Mutating a minibinder against a flavin reductase

The binder covered a stretch of helix on the flavin reductase from Dactylosporangium, along with nearby loops and segments near both ends of the target chain. This surface mixed hydrophobic side chains with polar and charged ones. The binder itself was a miniprotein of 64 residues in four helices.

Target sequence: MSATHRVVRPSWTCAVDGLPWPCTEAQRSLRDNDPAMLRQTMANLMAIAQRELANTDPATLYRRFLAWTLEPDQRCAICGSRRHAMIPGIPPRLTPCDGLRAALAADDLPR

Starting binder: SLVKEFLKAYDLYLKENAKKYREIYGVSPDEIMEVIREIAEAHFIFFLHNGGKKAFLKYLKKLQ

A model of the two together, with the target as the first chain:
Amino acid sequence: MSATHRVVRPSWTCAVDGLPWPCTEAQRSLRDNDPAMLRQTMANLMAIAQRELANTDPATLYRRFLAWTLEPDQRCAICGSRRHAMIPGIPPRLTPCDGLRAALAADDLPR
Amino acid sequence: SLVKEFLKAYDLYLKENAKKYREIYGVSPDEIMEVIREIAEAHFIFFLHNGGKKAFLKYLKKLQ
Repeated sequence: MSATHRVVRPSWTCAVDGLPWPCTEAQRSLRDNDPAMLRQTMANLMAIAQRELANTDPATLYRRFLAWTLEPDQRCAICGSRRHAMIPGIPPRLTPCDGLRAALAADDLPR
Repeated sequence: SLVKEFLKAYDLYLKENAKKYREIYGVSPDEIMEVIREIAEAHFIFFLHNGGKKAFLKYLKKLQ
């Protein structure tokens, strides 16, 4: 069966294998079909999913939705960490980047 | 403003990809735009560290 490993909401499980989405096959398909927007897409989906997976802590959500998208030797553009990527669009409450969280709390963004 | 330029470009991208997002992810473009509006300021912090306005405009072109 070559069915698409799509999201079932509100459980956020894979329609094909019943595992938490994105499952391994969904991750492969995402890398193959949308590499340019992969991280932004996953950040958006993580923020939406958090509202429906409210019992899941931010670090677990980040590992589930974003950590698998890191390239070798990639470093966070904000804080320099090798343990996460900084991409546009991560809500402060979900970001592993202390530098982004601090900058947003200090309200030092351009107008 | 640069935030409005980003939101406009992203909205266009989502409209062009709406069927894929609904069928694969189960989300509408409107749901994504709500999240994007909420976090638009984080985009500017990213670009302050990564080449400023010029880098941001290059990113917007990828959306189109």

All structures and binding outcomes here were predicted in silico, and none was measured. Each variant was made from and compared with the current lead, initially the starting binder.

1. Binder His43, in helix 3, was mutated to Asn. The histidine had packed against target Pro88 and hydrogen-bonded to Gln40 and the Gly89 backbone. With His43 to Asn, predicted binding held steady, and the lead was unchanged. Asn43 bonded to the backbone of target Ile90 instead, suggesting that a smaller polar group could serve beside this loop.

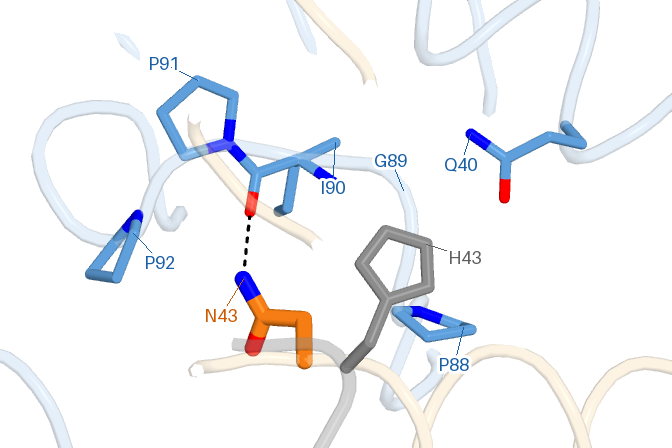
His43 to Asn, with the old side chain in gray, the new one in orange, and target Gln40 and Pro88 through Pro92 in blue. Dashes in these pictures mark polar contacts in a single prediction; the discussion ignores those that don't recur across predictions.

2. Binder Glu34 in helix 2, which had formed a salt bridge with target Arg51, became Ala. For this variant, the computed affinity stayed about level, and the mutation was not kept. Ala34 had no stable target contact, so the bridge apparently contributed little on balance.

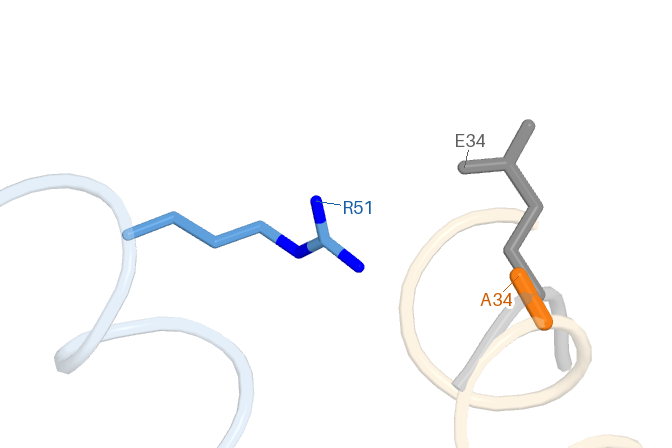
Glu34 to Ala, shown with target Arg51.

3. Binder Glu38 in helix 2, which had only grazed target Arg93, became Lys. For this variant, modelled binding probably persisted unchanged, and the lead stood. Lys38 lay near the like charge of target Arg51, and the binder shifted. New contacts, including binder Tyr21 against target Thr41, may have offset any repulsion.

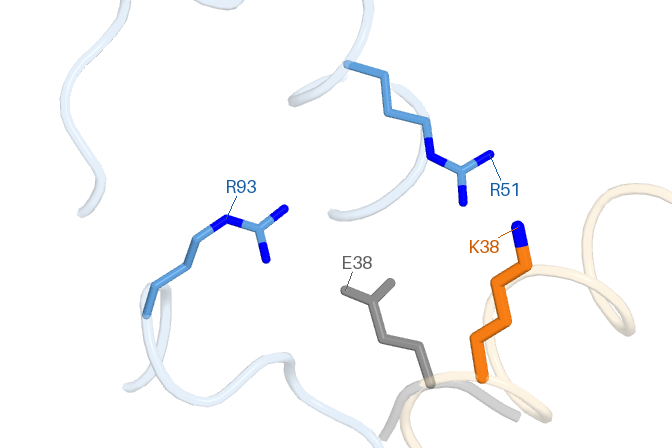
Glu38 to Lys, shown with target Arg51 and Arg93.

4. Binder Ile32 in helix 2, which had rested against target Asn44, became Leu. Once this mutation was made, binding was expected to stay level with the current lead, which was retained. Leu32 leaned on target Ile48 instead, so moving the side chain's branch seemed to trade one contact for a comparable one.

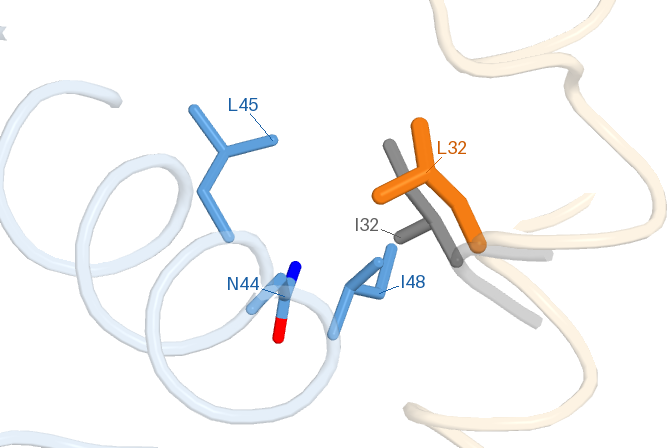
Ile32 to Leu, shown with target Asn44, Leu45 and Ile48.

5. Binder Asn50 in helix 3, which had brushed target Ala77, became Ala. With Asn50 to Ala, predicted binding was about the same, and the mutation was set aside. The alanine's contact with Ala77 was just as faint, suggesting that the amide did little in this pose.

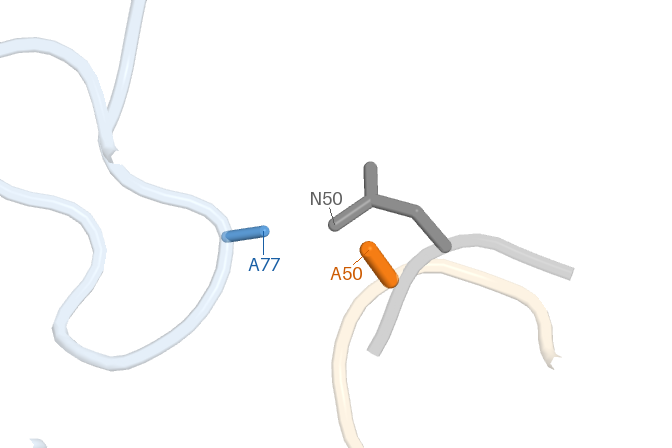
Asn50 to Ala, shown with target Ala77.

6. Binder Val27, in the loop after helix 1, became Tyr. The valine had nestled against target Arg9, Leu45 and Ile48. For this variant, the predicted affinity declined sharply, and Val27 stayed. No reliable bound arrangement emerged, so new contacts could not be assigned. The phenol ring was plausibly too large for a space that suited valine.

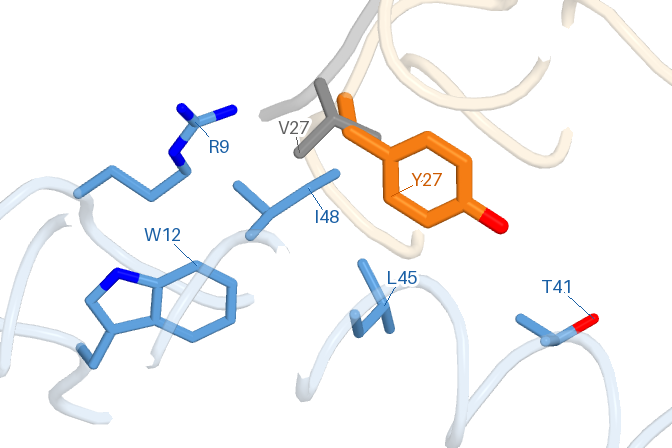
Val27 to Tyr, shown with target Arg9, Trp12, Thr41, Leu45 and Ile48.

7. Binder Tyr13 in helix 1, which had lain against target Met37, became Met. For this variant, modelled binding probably remained as it was, and the lead did not change. Met13 only skimmed target Met37, which implied that the ring's packing there was dispensable.

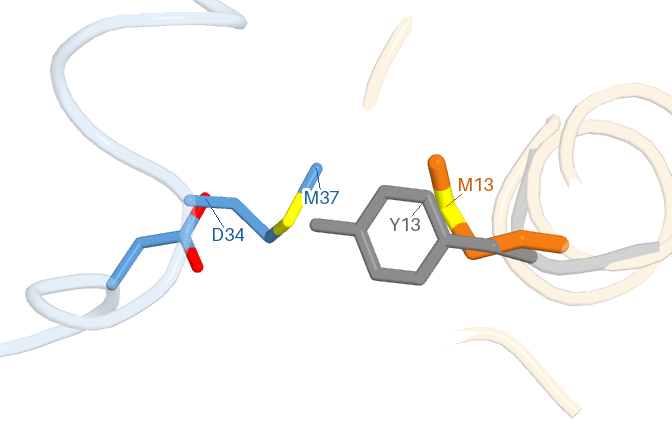
Tyr13 to Met, shown with target Asp34 and Met37.

8. Binder Glu31 in helix 2, the salt-bridge partner of target Arg9, became Tyr. Once this mutation was made, binding was expected to decrease relative to the current lead, and it was dropped. Tyr31 packed against target Ile48, but the binder shifted and its Val27 left target Leu45. The new hydrophobic contact apparently could not replace the charge pair.

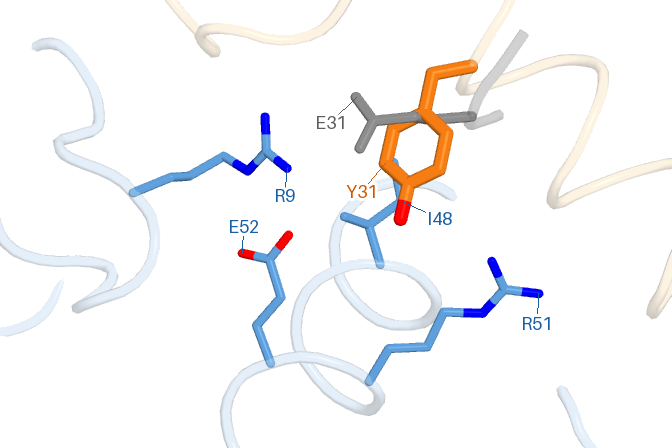
Glu31 to Tyr, shown with target Arg9, Ile48, Arg51 and Glu52.

9. Binder Val27, the loop residue seated against target Arg9, Leu45 and Ile48, became Trp. With Val27 to Trp, predicted binding weakened greatly, and the lead stood. As with tyrosine, the binder could not be placed with confidence. Both results pointed to a site too tight for a large aromatic ring.

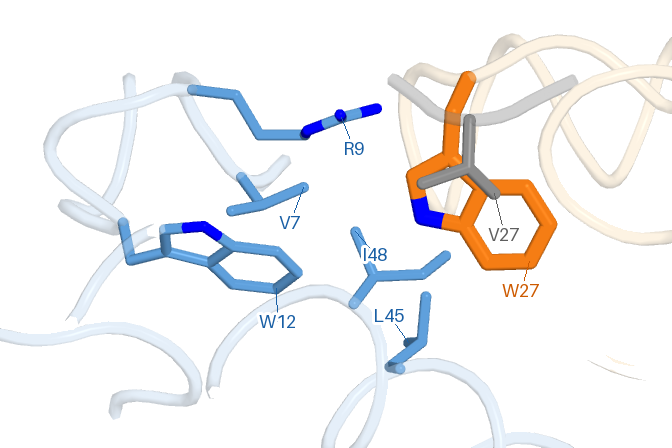
Val27 to Trp, shown with target Val7, Arg9, Trp12, Leu45 and Ile48.

10. Binder Glu31, paired with target Arg9, became Lys. For this variant, the computed affinity declined, and Glu31 was retained. Lys31 hardly reached the arginine, the pose moved, and binder Val27 again lost target Leu45. Since neutral and positive replacements both fared worse, the missing negative charge was the likely common cause.

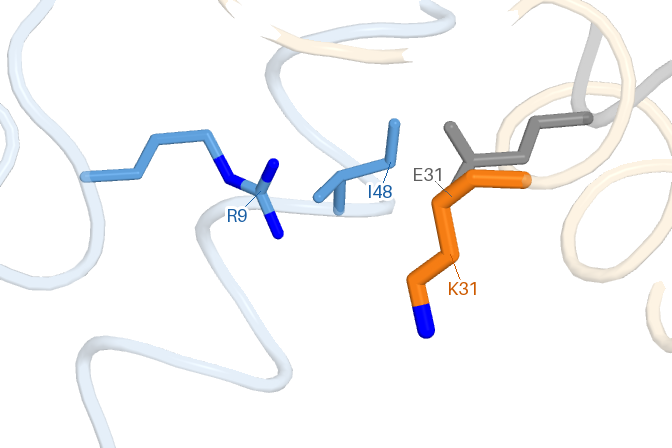
Glu31 to Lys, shown with target Arg9 and Ile48.

11. Binder Glu38, in marginal contact with target Arg93, became Thr. For this variant, modelled binding probably persisted unchanged, and the mutation was not kept. Thr38 found no lasting partner on the target, and the binder shifted. Together with the lysine result, this suggested that charge here mattered little in this lead.

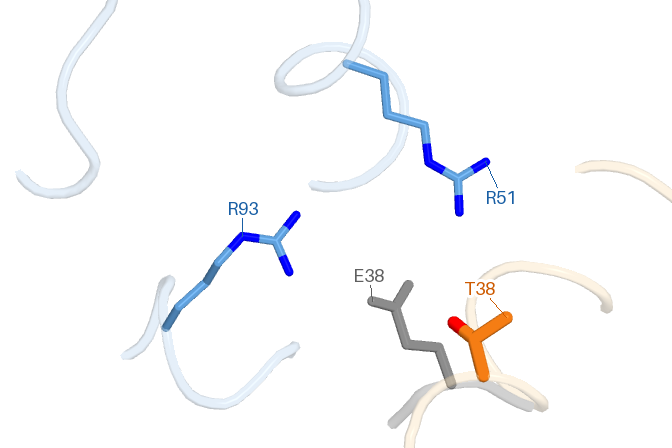
Glu38 to Thr, shown with target Arg51 and Arg93.

12. Binder Ile39, in the loop between helices 2 and 3, became Glu. The isoleucine had packed against target Gly89, Ile90 and Pro91. Once this mutation was made, binding was expected to increase, and the variant became the current lead. Glu39 kept the Pro91 contact and formed a salt bridge with target Arg93. The binder settled differently, bringing its Leu2 onto target Asp107 and Asp108 while giving up contacts such as its Phe44 with target Pro110. Glutamate likely suited the site because its methylene groups could lie on proline while its carboxylate reached arginine, though the new pose may also have contributed.

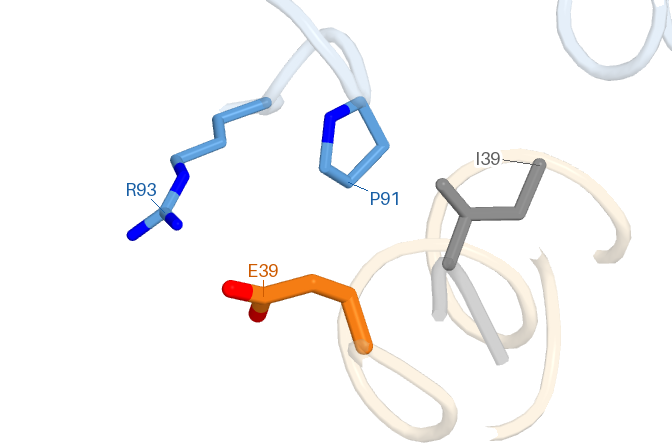
Ile39 to Glu, with the old binder laid onto the new pose, shown with target Pro91 and Arg93.

13. In the lead now carrying Glu39, binder Tyr25 of helix 1 became Phe. The tyrosine had packed against target Leu30, Thr41 and Leu45. With Tyr25 to Phe, predicted binding held steady, and Tyr25 stayed. Phe25 preserved those contacts and added target Trp21, suggesting that the ring mattered more than the hydroxyl in this largely hydrophobic patch.

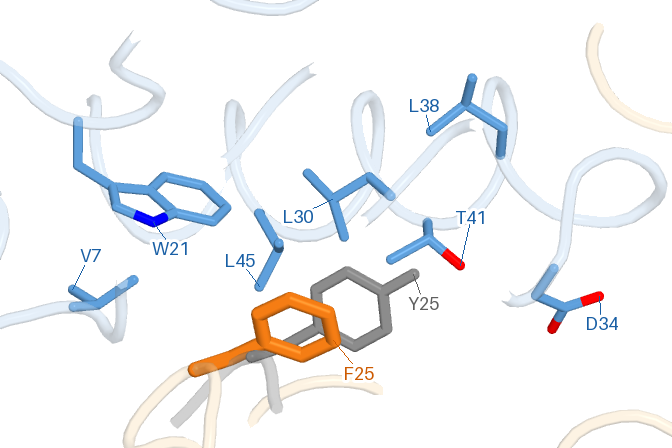
Tyr25 to Phe, shown with target residues including Trp21, Leu30, Thr41 and Leu45.

14. Binder Phe56 in helix 4, which had rested on target Leu109, became Trp. For this variant, the computed affinity was essentially unchanged, as was the lead. Trp56 met the same leucine, so the larger ring seemed to fit without finding anything more to hold.

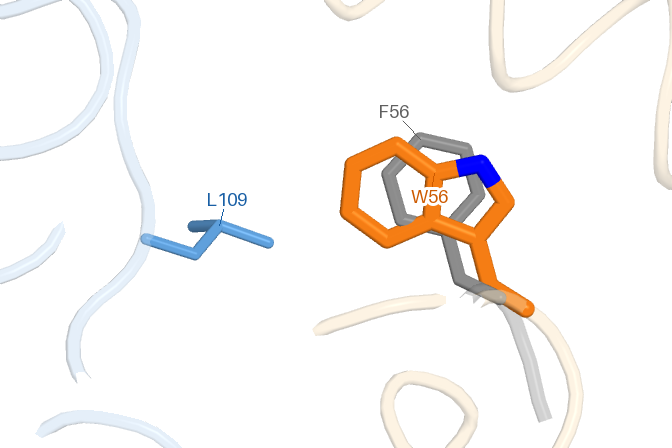
Phe56 to Trp, shown with target Leu109.

15. Binder Ile36 in helix 2, which had packed against target Asn44, became Leu. For this variant, modelled binding probably improved, and Leu36 joined Glu39 in the current lead. The leucine only lightly touched target Gln40 and Asn44, so its own contacts did not explain the gain. Elsewhere, binder Glu41 met target Leu104 and binder Phe47 met target Ala36. Leucine favors helices more than isoleucine does, and that or its shape may have helped seat neighboring helix 3.

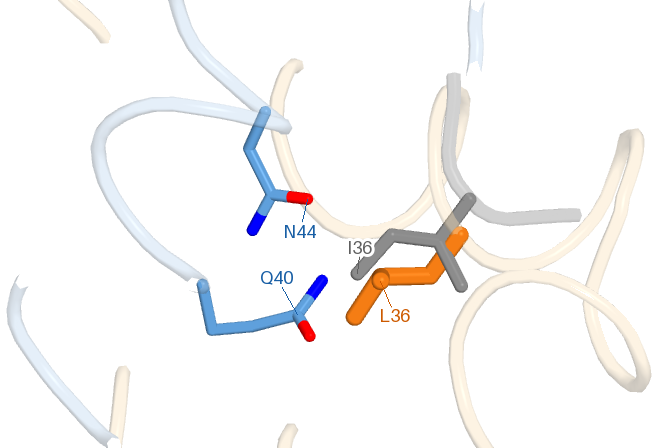
Ile36 to Leu, shown with target Gln40 and Asn44.

16. Binder Glu23 in helix 1, which had scarcely reached target Arg6, became Asp. Once this mutation was made, binding was expected to stay level with the current lead, which was retained. Asp23 made the same glancing contact, consistent with a peripheral position where the acid's length mattered little.

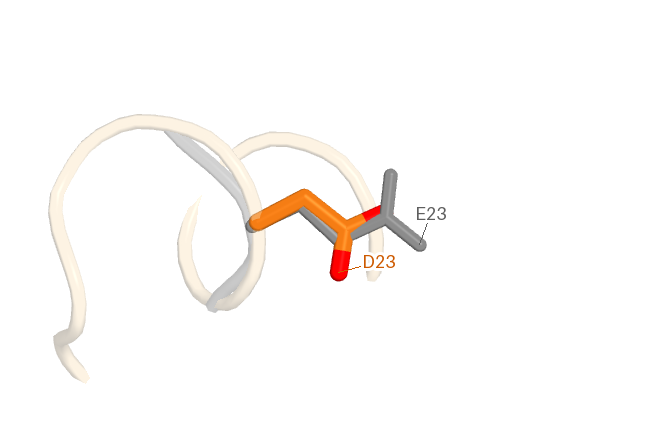
Glu23 to Asp, with no target residue close enough to be drawn.

17. Binder Tyr10 in helix 1, which had lain across target Met37 and Gln40, became Glu. With Tyr10 to Glu, predicted binding weakened, and the mutation was discarded. Glu10 only grazed target Met37, Gln40 and Asn44, and binder Phe46 also lost its hold on Gln40. A short, charged side chain probably could not replace the ring's broad packing surface, even though binder Lys20 gained a salt bridge with target Asp34.

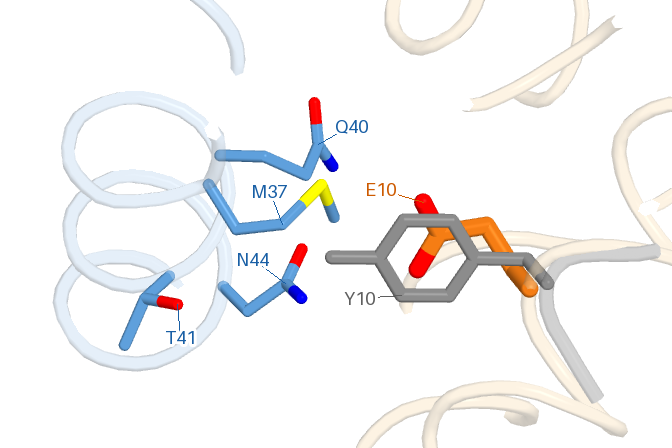
Tyr10 to Glu, shown with target Met37, Gln40, Thr41 and Asn44.

The best design overall was variant 15, which combined Ile39 to Glu with Ile36 to Leu. Its predicted binding was far better than that of the starting binder, and its interface was modelled with confidence.

Final binder: SLVKEFLKAYDLYLKENAKKYREIYGVSPDEIMEVLREEAEAHFIFFLHNGGKKAFLKYLKKLQ

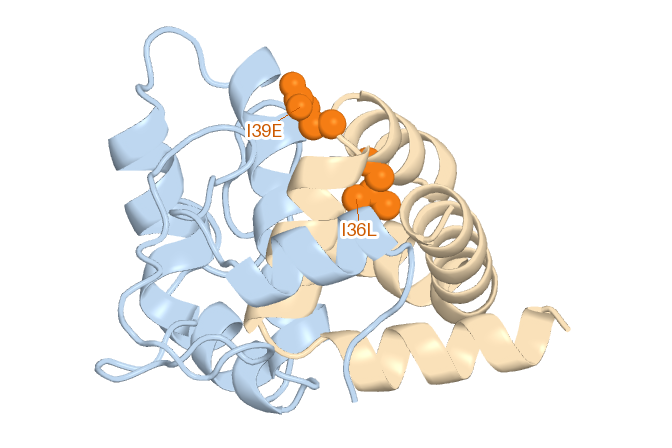
The whole final complex, with the target in pale blue, the binder in pale orange and the side chains that differ from the start as orange spheres.

Against this target, the predictions favored acidic residues at binder positions 31 and 39, paired with target Arg9 and Arg93. They also favored a compact hydrophobic residue at binder position 27 against target Leu45 and Ile48, tyrosine over glutamate at 10 against target Met37 and Gln40, and leucine over isoleucine at 36. Either Tyr or Phe served at binder position 25. In the final model, binder Phe44 through His49 formed a broad, largely hydrophobic contact surface, while binder Leu2, Lys53 and Phe56 held the target's C-terminal tail, although of these only Phe56 was varied.

The substitutions tried at binder positions 13, 23, 32, 34, 38, 43, 50 and 56 made little predicted difference, but most preceded the change of pose that came with Glu39 and might behave differently afterward. The changes to avoid, according to the predictions, were a bulky aromatic at binder position 27, loss of the negative charge at 31, and an acid in place of the ring at 10.